Student: A lysine in one of the target's loops stands out at this site, with several nanobody side chains gathered around it. The target is a helix-turn-helix domain-containing protein from Bifidobacterium, or possibly one domain of it.

The target sequence: MDTLTYSMTLAQMISRAIEQSGKTKQQVAQASGIPWTTFCRRLDHPEKSFLTIPEVISICDALGLNFIGVLSEVEQSVDGKQFKSEALAEGGE

The starting nanobody: QVQLVESGGGLVQAGGSLRLSCAASGFTLRNSAVYWYRQAPGKEREWVAAINVRSGSTRYADSVKGRFTISRDNAKNTVYLQMNSLKPEDTAVYYCNVLKVVGALKLENYWGQGTQVTVSA

Predicted structure:
């Protein structure tokens, strides 16, 4: 399991959900109770600034999303990327 | 057909109370985040309160905290905004906004038509 891939994938999925919500990142940050500058760092620089579990729960609450369901989608996406990456490395022989 | 109907607006004197309702039809609010926004004449629409209907978690704008309470009634498929200690600056059209969860990371966004709240001095 690659923690950096999880962080980047989670941030990407949250950014897409915010777009679908029709709200701005600032509106979602406000409704989540996360300071705007922190929210931006989490979503714009997930390789350096990692979302915490309380932050993800708060964002899910603001969007109506199920926290465990979101993590399941992240895990499925990461597993697919990791399996594909391993297959490519083997095929590179 | 998805519909949101706000009701409960009206004219009230400062210090009074109103309860707004947002009733949903065509889907259940259980897997939704519900927001109240308001827009005064000549001003931008502003966020007032939010509730996650599944968890019951609530958040409020600083300007209304302690005076307004957002709540749910799942049996009636309705979200309420109880507004107490009303001030003239609370005068606005109040809008219900629903984020309906249609998949693990899929959302649909719905707005009601609004209900007028007028607070006289």
């Amino acid at each position: 399991m690659d923690t950096l891939t999880y962080s980047m994938t989670l941030a990407q999925m949250i950014s897409r959900a915010i777009e679908q919500s029709g709200k701005t990142k600032q509106q979602v940050a406000q409704a989540s109770g996360i300071p705007w500058t922190t929210f931006c760092r989490r979503l714009d620089h997930p390789e350096k600034s990692f979302l915490t579990i309380p932050e993800v729960i708060s964002i899910c609450d603001a969007l109506g999303l199920n926290f465990i369901g979101v993590l399941s989608e992240v895990e499925q996406s990461v597993d697919g990327k990791q399996f594909k990456s391993e297959a490519l490395a083997e095929g590179g022989e | 057909q998805v519909q949101l109907v706000e009701s409960g607006g009206g004219l009230v004197q400062a210090g009074g109370s109103l309860r707004l309702s947002c009733a949903a039809s065509g889907f259940t609010l259980r897997n939704s985040a519900v927001y109240w926004y308001r827009q005064a004449p000549g001003k931008e629409r502003e966020w007032v309160a939010a509730i996650n209907v599944r968890s019951g978690s609530t958040r409020y704008a600083d300007s209304v905290k302690g005076r307004f309470t957002i709540s749910r009634d799942n049996a009636k498929n309705t979200v309420y905004l109880q507004m107490n200690s009303l001030k003239p600056e609370d005068t606005a059209v109040y809008y219900c906004n629903v984020l309906k969860v249609v998949g693990a990371l899929k959302l649909e966004n719905y707005w009601g038509q609004g209900t007028q709240v007028t607070v006289s001095a």

Tutor: That lysine is target K23, with each chain numbered sequentially rather than by an antibody scheme. The structures are models, and every statement about binding is a prediction drawn from them, not a measurement.

Student: What does N31D do? Binder N31, in CDR1, only grazes target G64.

Tutor: Predicted binding is essentially unchanged, and we keep the starting sequence as the working design. Aspartate grazes G64 too, probably too peripherally for its charge to matter.

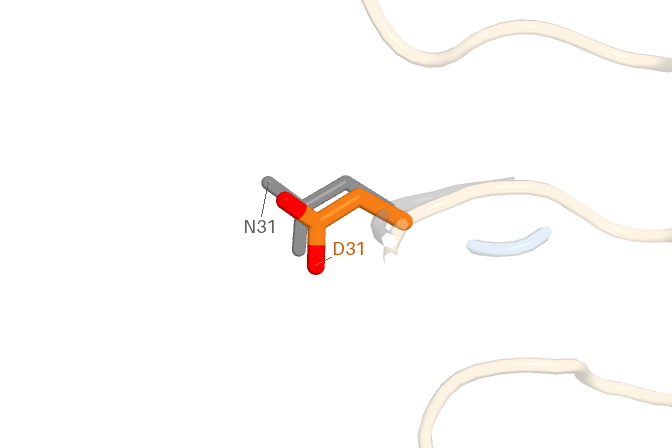
N31D, with no target residue near enough to draw; close-ups show old side chains in gray, new ones in orange and target residues in blue. Dashes in these pictures mark polar contacts in a single prediction; some don't hold up in repeat predictions, and the text doesn't count them.

Student: And G103P? This CDR3 glycine brushes target L65.

Tutor: Predicted binding is sharply reduced, and the mutant cannot be placed reliably on the target. So faint a contact doesn't explain that. Proline may forbid a backbone shape that glycine allows.

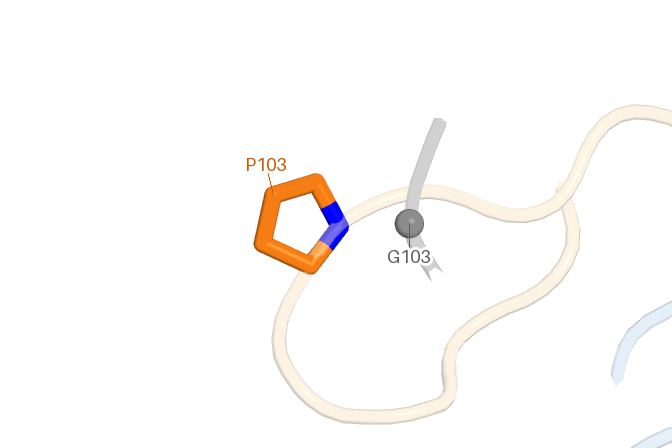
G103P overlaid on the earlier pose, with no target residue near enough to draw.

Student: Binder N52, in CDR2, rests against target D61 and hydrogen-bonds to its backbone. What about N52D?

Tutor: Here predicted binding is greatly reduced, with no trustworthy pose. Aspartate has nearly the same shape, but it cannot donate a hydrogen bond as the amide does, and D61 likely repels its charge.

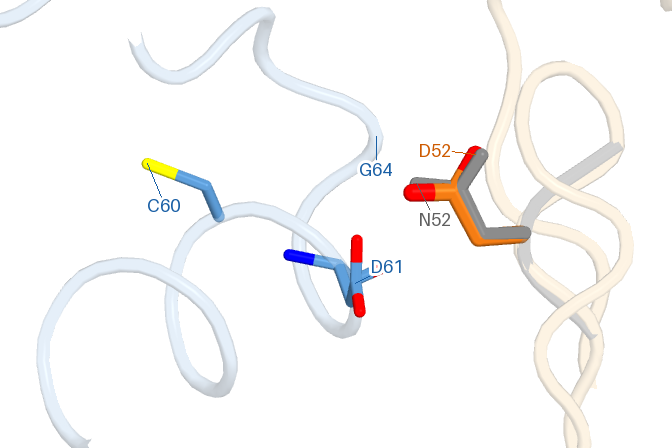
N52D overlaid on the earlier pose, near target C60, D61 and G64.

Student: In CDR1, binder A33 touches target L63. How does A33H fare?

Tutor: It leaves predicted binding much reduced and the pose uncertain. A histidine ring probably needs more room than this spot offers.

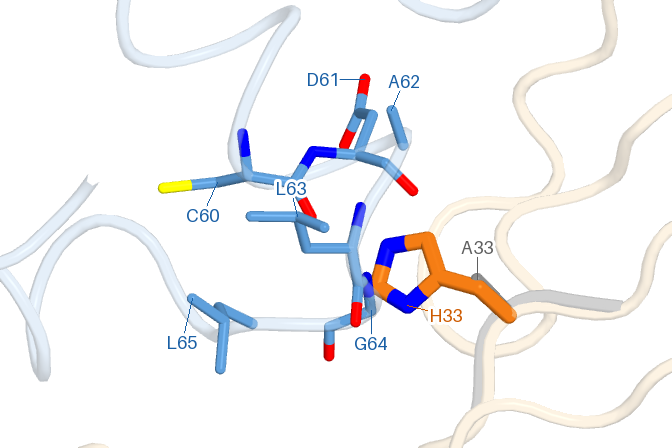
A33H overlaid on the earlier pose, beside target C60 through L65.

Student: Binder V101, in CDR3, lies against target G64 and L65. What happens with V101W?

Tutor: Predicted binding is reduced. Tryptophan keeps those neighbors, reaches target A17 and Q20, and hydrogen-bonds to the L63 backbone. Binder L107 gains contact with Q20, but both it and binder A33 lose L63, while binder R59 loses its packing with target S32. The bulky ring seems to disturb the surrounding fit.

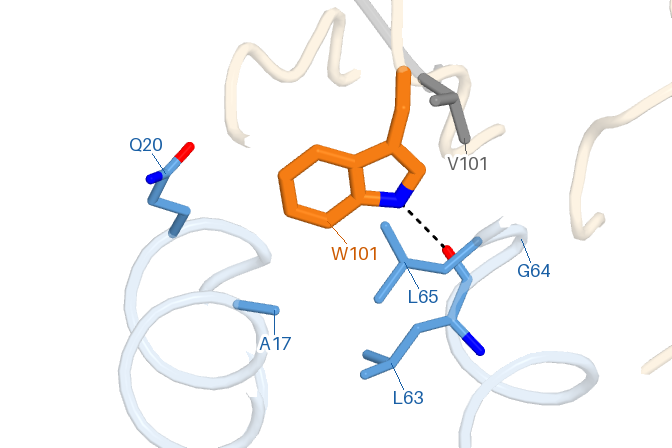
V101W with target A17, Q20, L63, G64 and L65.

Student: What about N97Y? Binder N97, at the base of CDR3, hydrogen-bonds to target K23.

Tutor: Predicted binding is heavily reduced, and no dependable complex emerges. Binder Y35 and Y37 already flank that lysine, so another ring may crowd it while removing a compact hydrogen-bond acceptor.

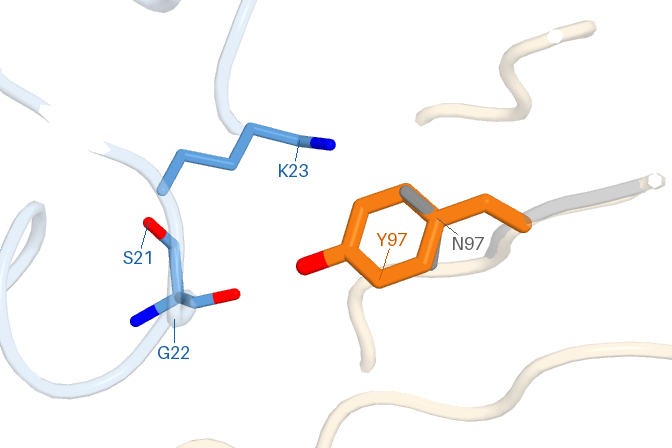
N97Y overlaid on the earlier pose, near target S21, G22 and K23.

Student: How does V101N do, replacing the valine beside target G64 and L65?

Tutor: Predicted binding is improved, and this mutant becomes the working design. Asparagine stays against L65 and hydrogen-bonds to the G64 backbone. A neutral polar group plausibly suits this loop's exposed backbone better than valine's methyl groups do.

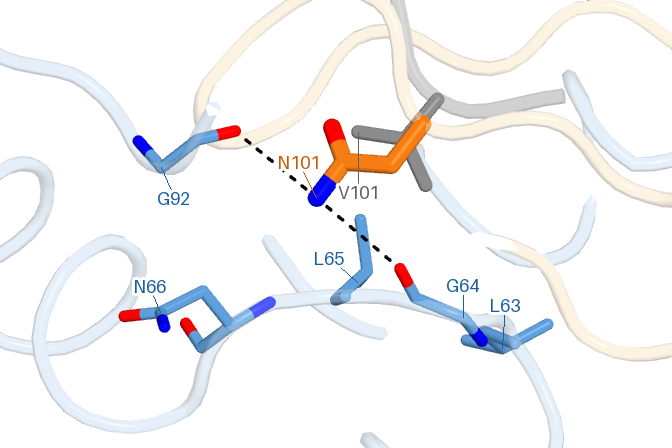
V101N with target L63, G64, L65, N66 and G92.

Student: Binder R59, in CDR2, hydrogen-bonds to the backbone of target A31 and S32 and lies along them and G33. What does R59L do?

Tutor: Predicted binding is greatly reduced, and the nanobody shifts. Leucine touches target Q30 and A31, both of which binder W47 loses. Binder N52 trades its backbone bond with D61 for one with A31, and binder A33 settles against target D61 and A62. Leucine's side chain cannot hydrogen-bond, which may leave this helix end without its anchor.

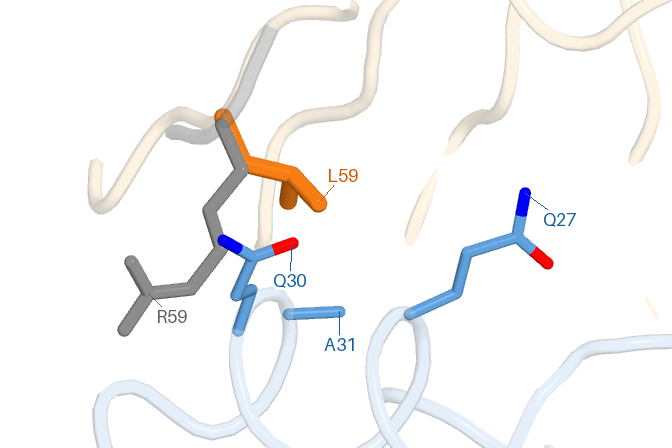
R59L, with the old binder overlaid on the new pose, near target Q27, Q30 and A31.

Student: And N101D, where the asparagine bonds to the target's G64 backbone and touches L65?

Tutor: The mutation leaves predicted binding reduced, so asparagine stays. Aspartate retains L65 but loses the hydrogen bond, and binder A104 parts from target E73. A negative charge probably sits poorly by the backbone carbonyls here.

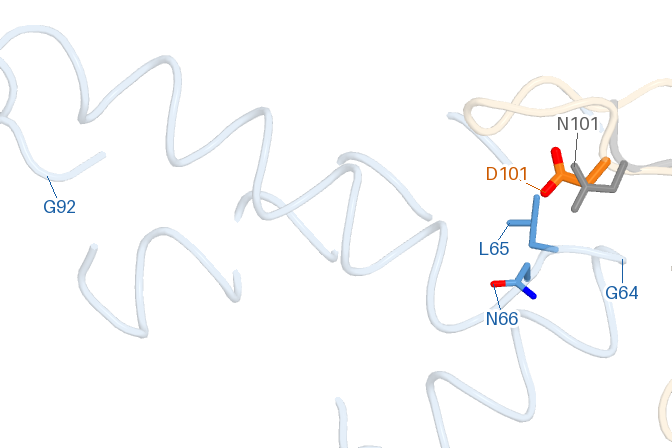
N101D with target G64, L65, N66 and G92.

Student: Binder L99, in CDR3, nestles among target S21, K23 and L63. How does L99Y turn out?

Tutor: Predicted binding is drastically reduced, with no reliable placement. The hollow likely fits leucine too closely to admit a long, rigid ring.

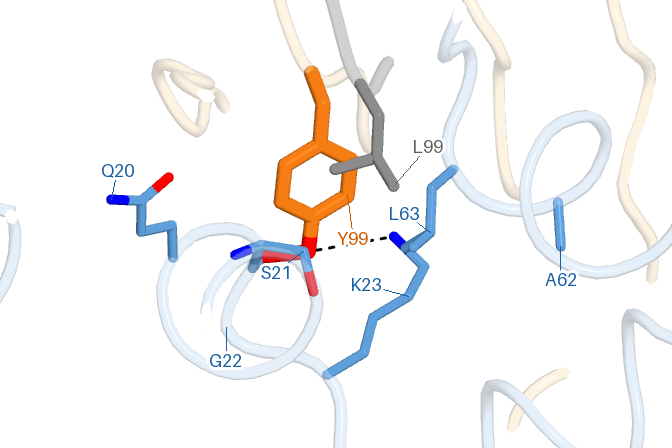
L99Y with target Q20 through K23, A62 and L63.

Student: What about S57A? This CDR2 serine just skims target D61.

Tutor: Predicted binding is about the same, and we retain serine. Alanine rests against D61, so the hydroxyl apparently adds little.

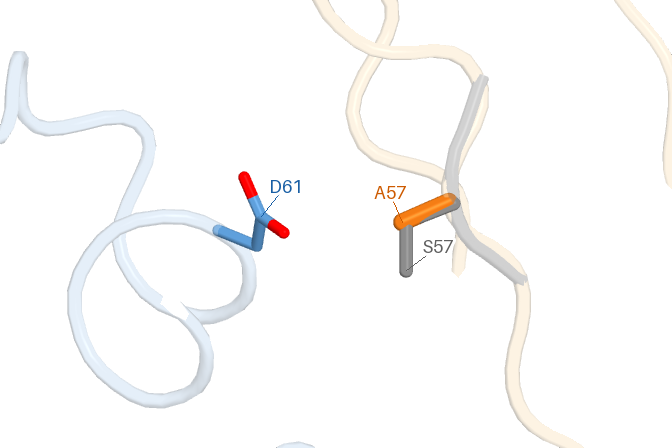
S57A beside target D61.

Student: What does R59T do to the arginine's hold on target A31, S32 and G33?

Tutor: Predicted binding is virtually unchanged, and the working design keeps arginine. Threonine touches only A31 but still hydrogen-bonds to its backbone. Set beside leucine, this suggests that the bond matters more than length or positive charge.

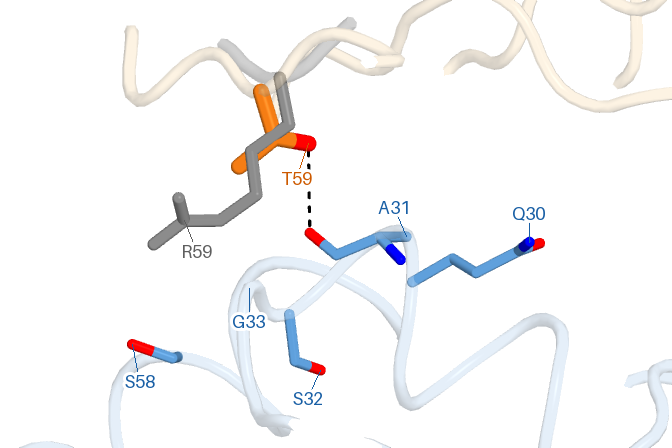
R59T with target Q30 through G33 and S58.

Student: And L99M, at the leucine among target S21, K23 and L63?

Tutor: This time predicted binding is reduced, though less than with tyrosine. Methionine keeps S21 and K23 but misses L63. Both mutants suggest that leucine's branched shape counts, beyond its being hydrophobic.

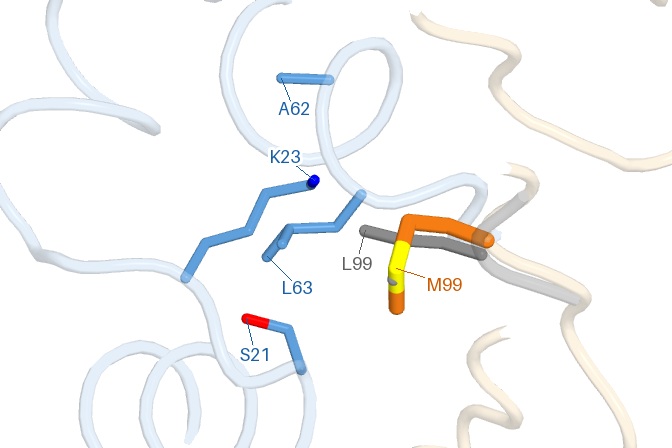
L99M with target S21, K23, A62 and L63.

Student: Binder L107, in CDR3, contacts target A17, S21, L63 and L65, and its backbone hydrogen-bonds to Q20. What about L107V?

Tutor: Predicted binding is improved, so valine joins N101 in the working design. It keeps the Q20 bond, S21 and L65, while giving up A17 and L63. Binder K106 now leans on Q20, and binder L99 loses S21. The contacts alone don't explain the gain; perhaps a shorter side chain lets the loop settle more comfortably.

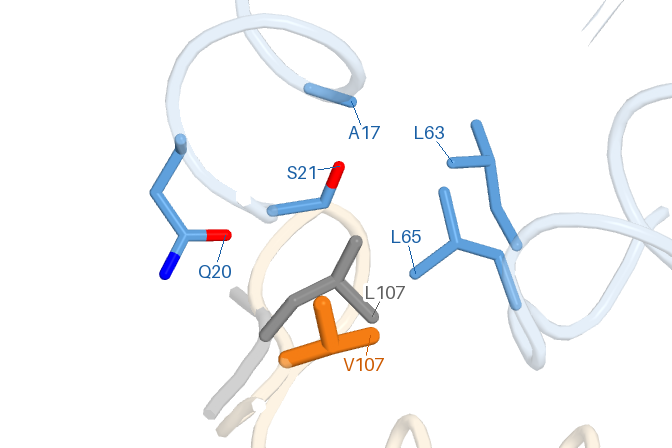
L107V with target A17, Q20, S21, L63 and L65.

Student: Binder A33 now sits just within reach of target D61 through G64. What happens with A33I?

Tutor: Predicted binding is strongly reduced. Isoleucine presses against A62, L63 and G64, but binder N52 loses its packing with D61, and binder S55 its hydrogen bond to it. As with histidine, bulk seems to be the problem, here perhaps wedging CDR2 away.

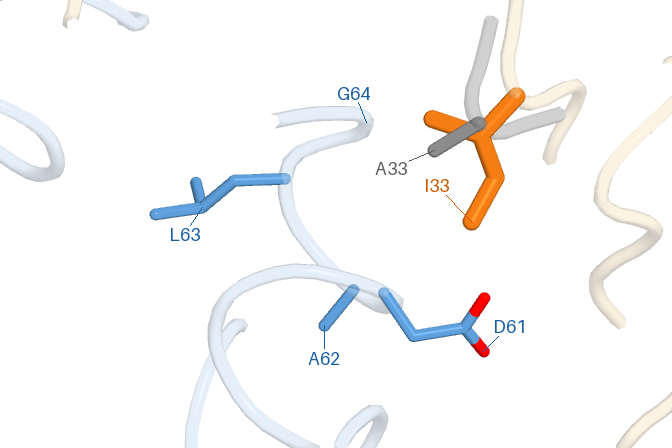
A33I with target D61, A62, L63 and G64.

Student: How about N101Q, lengthening the side chain that bonds to the target's G64 backbone?

Tutor: Predicted binding is roughly unchanged, and asparagine remains. Glutamine lies against L65 without the G64 bond, so that bond cannot be the whole story. Neutral amides fare best among the residues tried here, though the contacts don't fully say why.

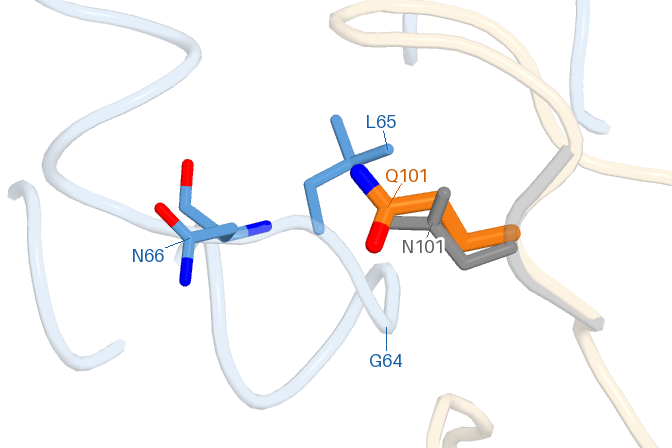
N101Q with target G64, L65 and N66.

Student: Binder A104, in CDR3, touches target E73. What does A104P do?

Tutor: It leaves predicted binding effectively unchanged, so we keep alanine. Proline touches E73 as well. The backbone here presumably accommodates a ring that the neighboring position 103 does not.

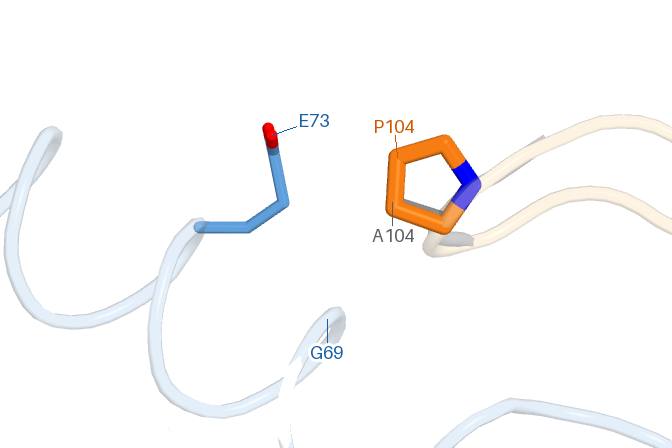
A104P with target G69 and E73.

Student: Which design comes out best overall?

Tutor: The one carrying V101N+L107V. Its predicted binding is greatly improved over the start, and its interface is modelled with confidence.

Its sequence: QVQLVESGGGLVQAGGSLRLSCAASGFTLRNSAVYWYRQAPGKEREWVAAINVRSGSTRYADSVKGRFTISRDNAKNTVYLQMNSLKPEDTAVYYCNVLKNVGALKVENYWGQGTQVTVSA

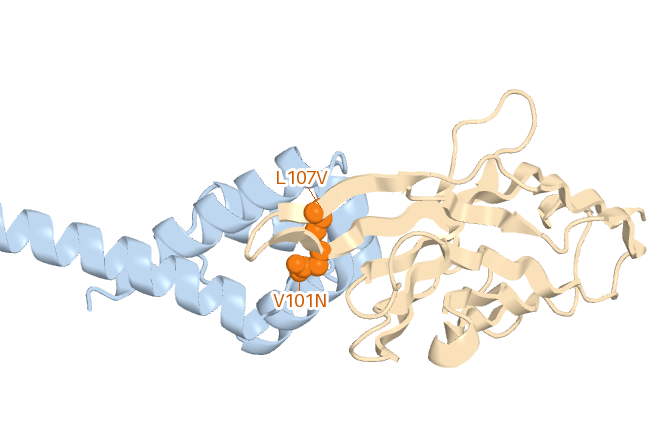
The whole final complex, with the target in pale blue, the binder in pale orange and the side chains changed from the start as orange spheres.

Student: So what does this target want from a binder?

Tutor: The predictions favor a close fit around target K23, with binder Y37 and N97 hydrogen-bonding to it and Y35 and L99 lying alongside. Position 99 does best with leucine, which also reaches target L63. In CDR2, they favor neutral N52 at the target's D61 backbone and a hydrogen-bond donor at 59, arginine or threonine, for the A31 backbone.

In CDR3, they favor a neutral amide at 101 beside target G64 and L65, glycine at 103, and compact valine at 107. Binder L105 covers target M13, V70 and E73, and binder W47 covers Q30 and A31, though neither is mutated here. Binder positions 31, 57 and 104 tolerate the substitutions tried.

The changes they disfavor are bulk at binder position 33, aromatic rings at 97, 99 or 101, negative charge at 52 or 101, leucine at 59 and proline at 103.